A methionine near the C-terminus of the phosphohistidine phosphatase SixA, from a candidate division Zixibacteria bacterium, lay where a strand and two helices of a 92-residue minibinder converged. Every structure and outcome described here was predicted by computation, and none was measured.

The target sequence: MRFYIVRHAQAKSKEEDPERPLTEIGRQEIKQTGSLAAEREMKNVTKIFHSGKARAKETAELLAEHTNPDIKPEEAQGLQPKDDPKHWVDRLKNGEFAGDVAVVGHLPHVARLATHLLCKNADEDFFDPHGASIFCLEQDEDKKWLLKWMITPETT

The starting binder: GKKRRRAVMQPIRPDPEFAKFLIKLYKKIIKNPKKYDADEKLIKEMKKNIKILEKGLKEGTIEDDEDIKKAILFFLKLASKYGLADLFEIVQ

Predicted structure:
């Protein structure tokens, strides 16, 4: 089973727009990272969840468009910036999903969720993935999570 | 070369080869901290992670050790700071 953790793409500030929709740069970045993820088997994703915030929902919709257009992303609990990562850790541990799943969320939660899946006893030492970054985690036969790859927008 | 915004993909494997790559990367940065804009706190963390990774390689515990998993999480922090492509080029 693969689990994809996505940080929402670049969004407008609250001052520019209180609903904080994606910027044009953010839209282009998730199209690029999503297309590359599709080439790396993310086209096999069966469900895409998001926090319900405009920036996460829009990211999830573009991600679906570029990975598996038959999916309609769904709002889910436990994906807010300050939510306890244990909510999604427990959902995954309980074997709730038959296929590959993606979640679109926010910092710090996406980094905390990745850390808790990959490391049994991690400190609060977070990393700061760019918006539109995609982390592919894969569960092995022993139910351990491994980081298989990451995709991130960069200036090169 | 031209600078362009693009998606960069990095396969990550918590295995002895990746541990050796990380050790080599950190040693190169430690030798030239000014070149890589690495402050004393970052150098201290790199030295700590080198010791952890070298111990794991010697003991054959790279794939299952919690300290190794934390050392890999430290790499993700560096990738956020420096960029994946630039880190890979340091070692090449």
């Amino acid at each position: 089973m693969r689990f994809y953790i996505v940080r929402h793409a670049q969004a407008k500030s609250k001052e520019e727009d209180p609903e904080r929709p994606l910027t044009e740069i953010g839209r282009q970045e998730i199209k690029q990272t999503g297309s590359l993820a599709a080439e790396r088997e993310m086209k096999n994703v069966t469900k895409i969840f998001h926090s319900g915030k405009a920036r996460a929902k829009e990211t999830a919709e573009l991600l679906a468009e570029h990975t598996n257009p038959d999916i309609k992303p769904e709002e889910a609990q436990g994906l807010q910036p300050k939510d306890d990562p244990k909510h999604w850790v427990d959902r995954l541990k309980n074997g709730e999903f038959a296929g590959d799943v993606a979640v679109v969320g926010h910092l710090p939660h996406v980094a905390r969720l990745a850390t808790h899946l990959l490391c049994k006893n991690a400190d609060e030492d977070f990393f700061d993935p760019h918006g539109a970054s995609i982390f592919c985690l894969e569960q092995d036969e022993d139910k351990k999570w491994l980081l298989k790859w990451m995709i991130t927008p960069e200036t090169t | 070369g031209k600078k362009r915004r693009r998606a960069v993909m990095q396969p990550i494997r918590p295995d002895p080869e990746f541990a050796k790559f990380l050790i080599k990367l950190y040693k190169k940065i430690i030798k030239n901290p000014k070149k890589y804009d690495a402050d004393e706190k970052l150098i201290k963390e790199m030295k700590k992670n080198i010791k952890i990774l070298e111990k794991g390689l010697k003991e054959g515990t790279i794939e299952d050790d919690e300290d190794i998993k934390k050392a890999i999480l430290f790499f993700l922090k560096l990738a956020s700071k420096y960029g994946l492509a630039d880190l890979f080029e340091i070692v090449q």

That methionine was the target's M150. The binder's strand ran beside it, joined by backbone hydrogen bonds from target K148 to T156. Binder helix 3 covered the neighbouring surface around C119 and F127, while helix 4 reached E154.

The first variant, E66Q+L76E+S80Q, was expected to be a much weaker binder. It could not be placed reliably on the target, so its contacts were unknown. Binder L76 had rested against target F127, L147 and M150, and burying a carboxylate among such nonpolar groups was a plausible cost, though the other substitutions may have contributed.

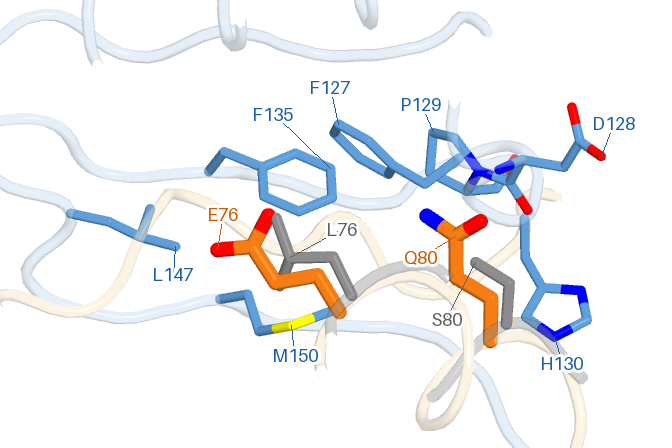
L76E and S80Q laid onto the earlier design's pose near target F127, D128, L147 and M150, with old side chains gray, new ones orange and target residues blue. The close-ups each come from a single predicted structure, whose polar contacts are dashed; the text goes by what most predictions agree on, which may be fewer bonds.

With Q10M+L84V, predicted affinity was higher, and this became the working design. Binder M10 kept the backbone hydrogen bond to target M150 and added side-chain packing against it. V84 still touched M150 but exchanged T152 for E154. Extra nonpolar cover for the target's methionine may explain the gain.

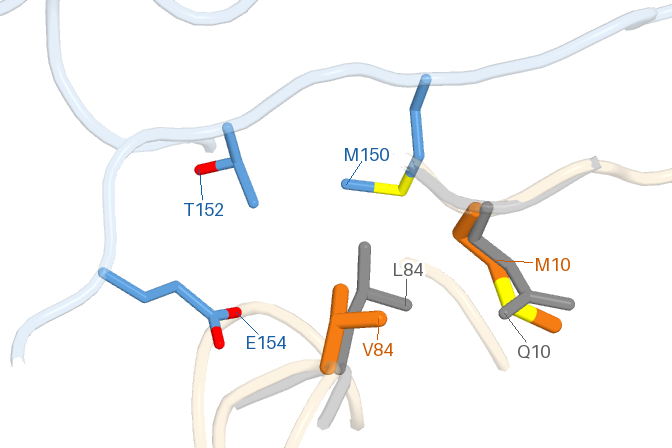
L84V and Q10M beside target M150, T152 and E154.

M9V+M10L+R13Y+A85L underperformed in silico. The shorter V9 touched target L36 but no longer reached W149, and L85 gave up a backbone hydrogen bond to E154 while packing against E154 and T156. L10 preserved the contacts with M150, and Y13 met K148. The new packing apparently did not repay the losses.

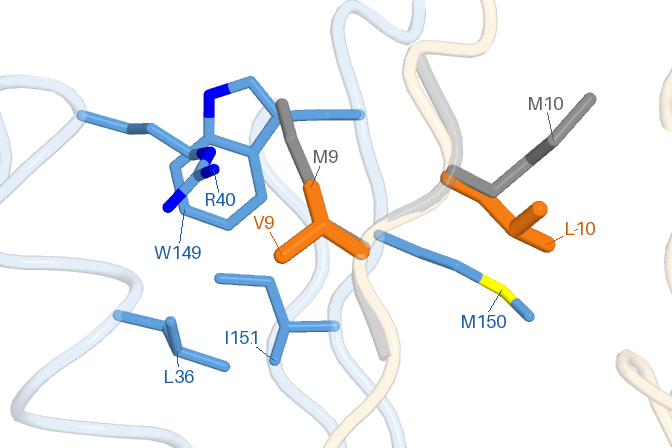
M9V and M10L among target L36, R40, W149, M150 and I151.

The modelled interface improved with R4K+R5S+A85S, and these substitutions were carried forward. Binder S5 replaced a salt bridge to target E29 with a hydrogen bond, and its backbone bonded to Q32. S85 added a side-chain hydrogen bond to E154, while K4 held T156 through its backbone. Small hydroxyl side chains seemed well matched to these two glutamates.

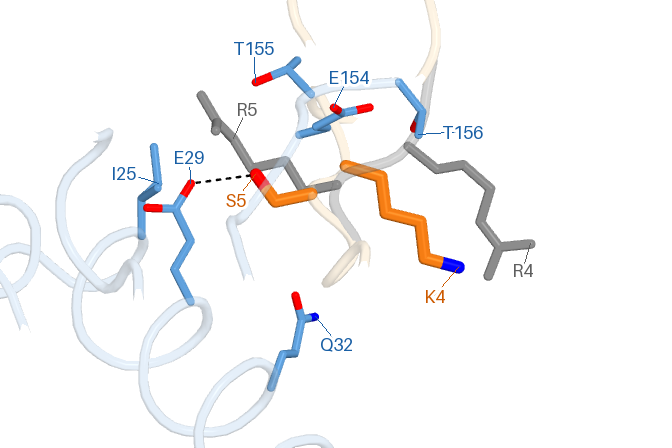
R5S and R4K near target E29, Q32 and T156.

Predicted affinity was far lower for A7S+L76I+S80T. Binder S7 kept alanine's neighbours and bonded to the backbone of target T33, and I76 reached more nonpolar residues. However, T80 lost the hydrogen bond to the D128 backbone, S5 loosened from E29 and Q32, and L73 left C119. Local additions may have come at the expense of the overall fit.

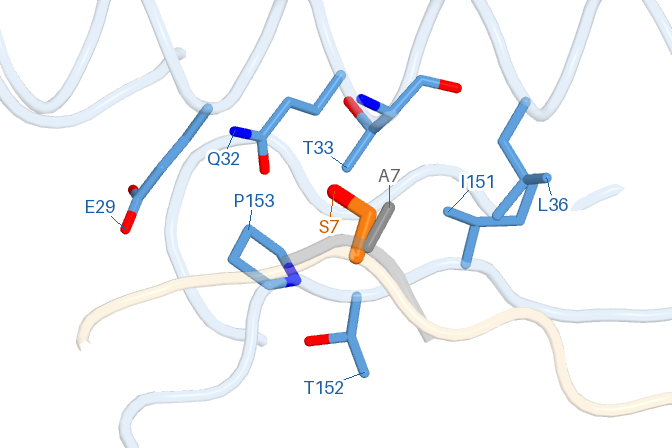
A7S against target Q32, T33 and L36.

K3R+S5G+V8M also fell far short of the working design in silico. Binder R3 left target T155 for a salt bridge with E154, and M8 retained valine's contacts. G5 lost the bonds to E29 and Q32, and both K4 and R6 let go of T156. Glycine's flexibility may have frayed this end of the strand.

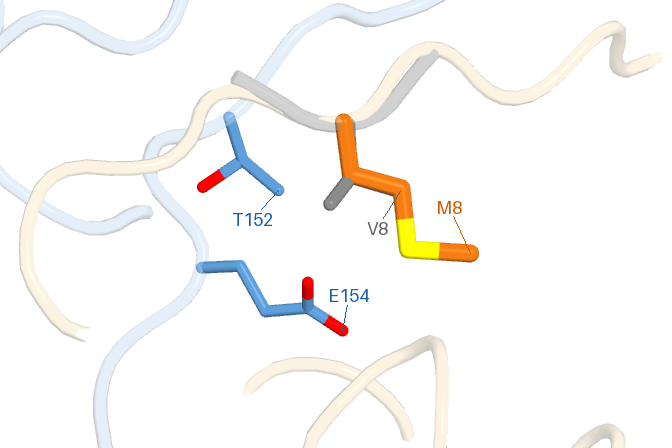
V8M beside target T152 and E154.

For E66S+K77P, the modelled interface deteriorated sharply. Binder E66 had touched target C119 and K120 and bonded to the K120 backbone, whereas the short S66 made no lasting contact. P77 still lay against F126 and F127, but proline lacks an amide hydrogen and probably strained helix 3, whose contacts shifted.

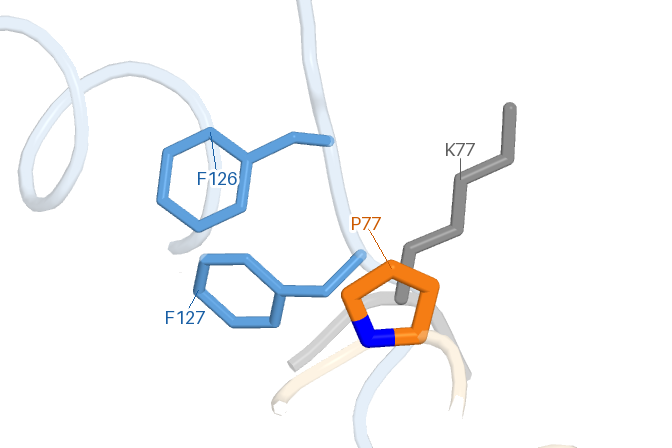
K77P next to target F126 and F127.

M10L+K77N was expected to be a weaker binder. L10 kept methionine's contacts, and N77 stayed against both target phenylalanines while bonding to the backbone of F126 and D128. Binder L73 lost C119 but gained F127. These contacts did not explain the decline.

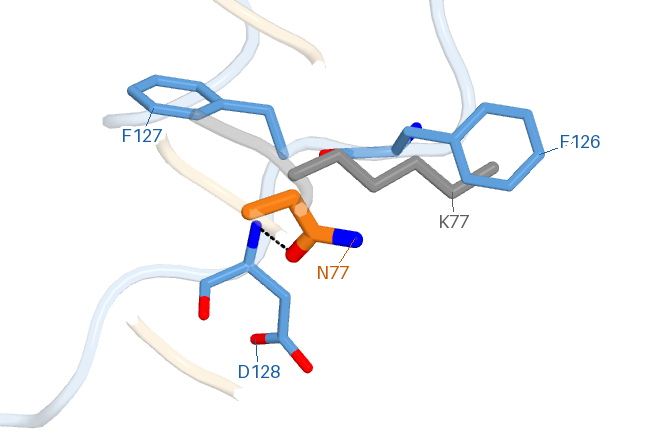
K77N with target F126, F127 and D128.

S5Y+L73K underperformed by a wide margin in silico, and its position on the target was uncertain. Tyrosine replaced the serine that had bonded to target E29 and Q32, and lysine put a charge where leucine had met T115, C119 and F126. Either an ill-fitting ring or a partly buried charge could have been responsible.

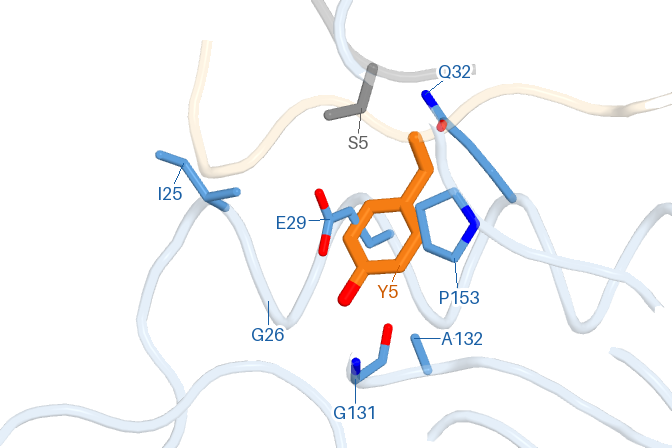
S5Y laid onto the earlier design's pose near target I25, E29 and Q32.

F75V+V91A outperformed the working design in silico and replaced it. Neither position made a sustained target contact before or after. Elsewhere, binder V8 gained packing with target T152, K69 bonded to the L118 backbone and K70 met F126, while M10 lost its packing with M150 and L73 left T115 and C119. Any benefit was presumably indirect, perhaps from the helices settling differently.

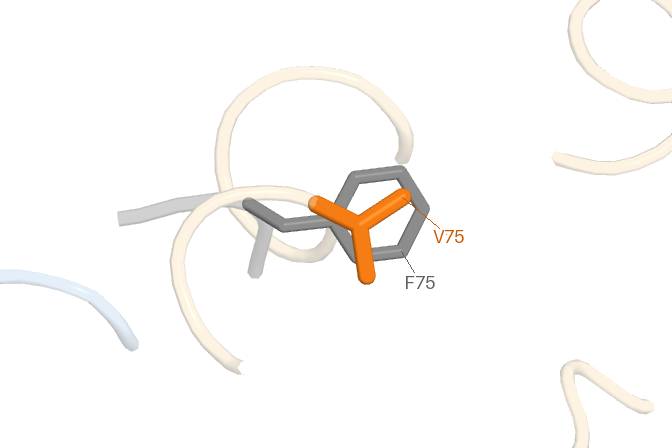
F75V, with no target residue close enough to be drawn.

Predicted affinity dropped steeply with R6L+M9K+F74M+V84Y. No dependable arrangement of the complex emerged. Binder M9 had lain against target R40, W149 and I151, so lysine would have brought a positive charge to an arginine and two hydrophobic residues. Tyrosine may also have been too large for V84's place beside E154.

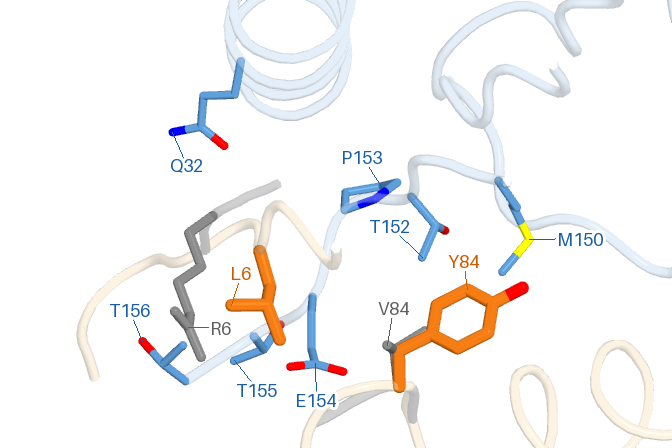
R6L and V84Y laid onto the earlier design's pose near target M150, T152, E154 and T156.

A7E+E66D+V84Y was likewise expected to be a far weaker binder, again without a trustworthy pose. Binder A7 had fitted against target Q32, T33 and L36, where glutamate probably lacked room, and aspartate shortened the side chain that had reached K120. V84Y appeared in both of these variants but was never tested alone.

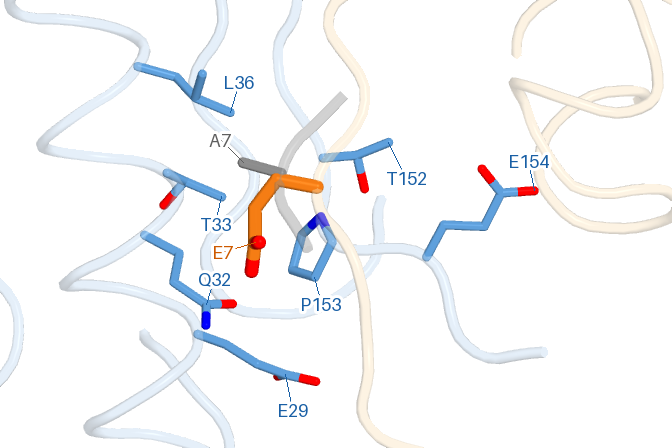
A7E near target E29, Q32, T33 and L36.

R6T+S80H left predicted affinity essentially unchanged and was not adopted. Binder T6 kept the backbone pairing with target E154 but lost packing with T156. H80 preserved serine's bond to the D128 backbone and also engaged that residue's side chain. The loss and gain may have cancelled, or neither mattered much.

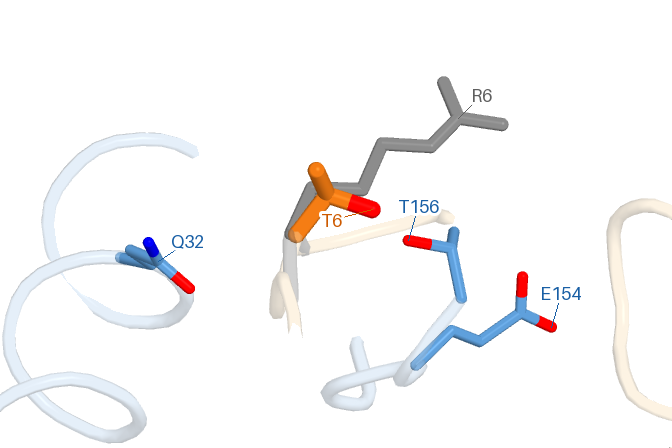
R6T near target Q32, E154 and T156.

With E66R+F74W, the modelled interface deteriorated. Binder R66 lost the hydrogen bond to the target K120 backbone and only grazed C119 and K120, while W74 remained as marginal to F126 as phenylalanine had been. Arginine cannot accept a hydrogen bond as glutamate does, and the nearby lysine may have repelled it.

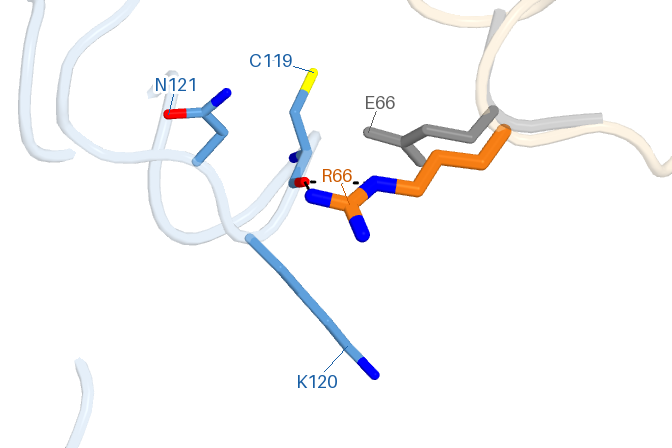
E66R beside target C119, K120 and N121.

A7R+P11D+K77E underperformed heavily in silico. Binder D11 gained a salt bridge with target R40, but R7 lost alanine's contacts with Q32, T33 and L36, and E77 drew back from F126. Backbone bonds from K4, S5 and R6 were lost too, suggesting that arginine had pried the strand away.

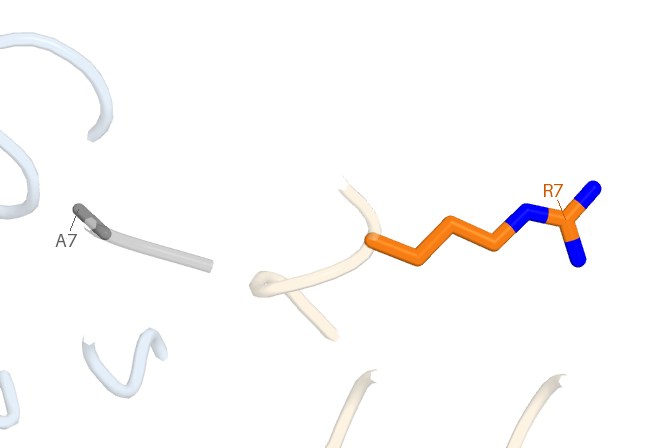
A7R, with the old binder laid onto the new pose and no target residue close enough to be drawn.

For K4I+L76Y, predicted affinity was much lower. I4 kept the backbone bonds to target T156, and Y76 touched F127, L147 and M150 as leucine had. Yet binder L73 lost L147, and K77 exchanged packing against F126 for a backbone bond. The larger ring may have displaced helix 3, although the contacts hardly accounted for so large a drop.

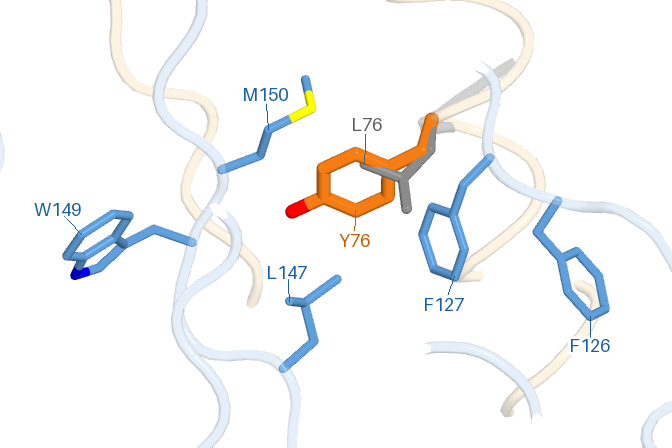
L76Y among target F126, F127, L147, W149 and M150.

S5G+V8Q was expected to be a weaker binder. G5 retained the backbone bond to target Q32, and Q8 still paired with T152 but no longer packed against it. Binder K4 and R6 weakened their hold on T156, and V84 lost its bond to E154. Valine favors strand geometry and glycine is flexible, so both substitutions could have loosened the strand.

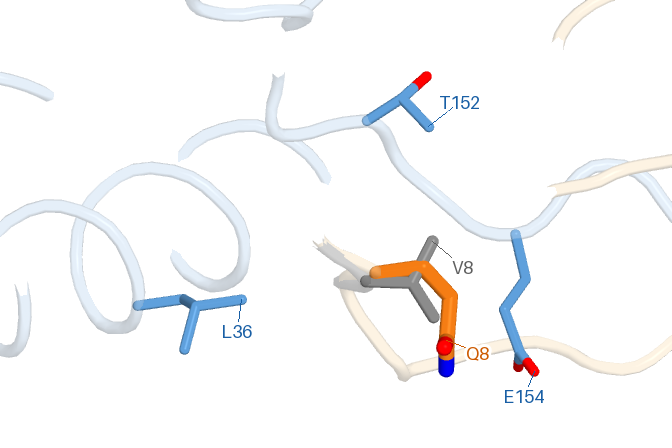
V8Q near target L36, T152 and E154.

K4R+P14R+F21W+I68V improved the modelled interface and was kept. The restored R4 made the same backbone bonds to target T156, R14 merely brushed L146, and W21 and V68 stayed clear of the target. Binder K70 lost contact with C119. The contacts offered no clear reason for the gain.

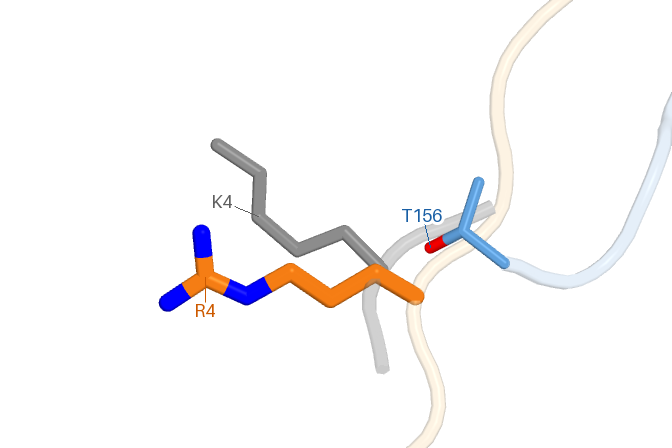
K4R beside target T156.

This variant was the best overall, with a confidently modelled interface and a predicted affinity far above that of the starting binder. Its net substitutions were R5S+Q10M+P14R+F21W+I68V+F75V+L84V+A85S+V91A.

The final sequence: GKKRSRAVMMPIRRDPEFAKWLIKLYKKIIKNPKKYDADEKLIKEMKKNIKILEKGLKEGTIEDDEDVKKAILFVLKLASKYGVSDLFEIAQ

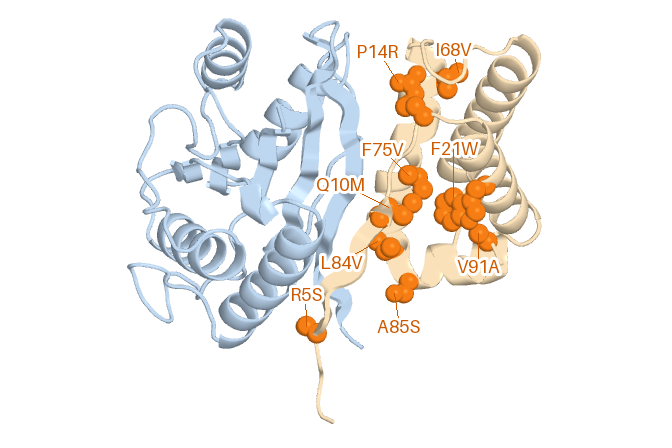
The whole final complex, with the target pale blue, the binder pale orange and side chains that differ from the start shown as orange spheres.

Because substitutions always came in groups, the preference at any one position remained an inference. Above all, the predictions favored backbone pairing from binder positions 4, 6, 8, 10 and 12 to target T156, E154, T152, M150 and K148. Along that strand they favored serine at 5 for E29 and Q32, a small alanine at 7 against T33 and L36, and valine at 8. Methionine was preferred at 9, reaching W149 and I151, and at 10, beside M150.

On the helices, the predictions favored leucines at binder 73 and 76 against target F126, F127, L147 and M150, glutamate at 66 for K120, and lysine at 77 by D125 and F126. A compact valine at 84 and serine at 85 suited E154, while position 80 tolerated serine or histidine near D128. They disfavored variants with charges at 7, 9, 73 or 76, glycine at 5, proline in helix 3, or tyrosine at 5, 76 or 84. An added hydrogen bond or salt bridge did not rescue designs whose strand pairing had loosened.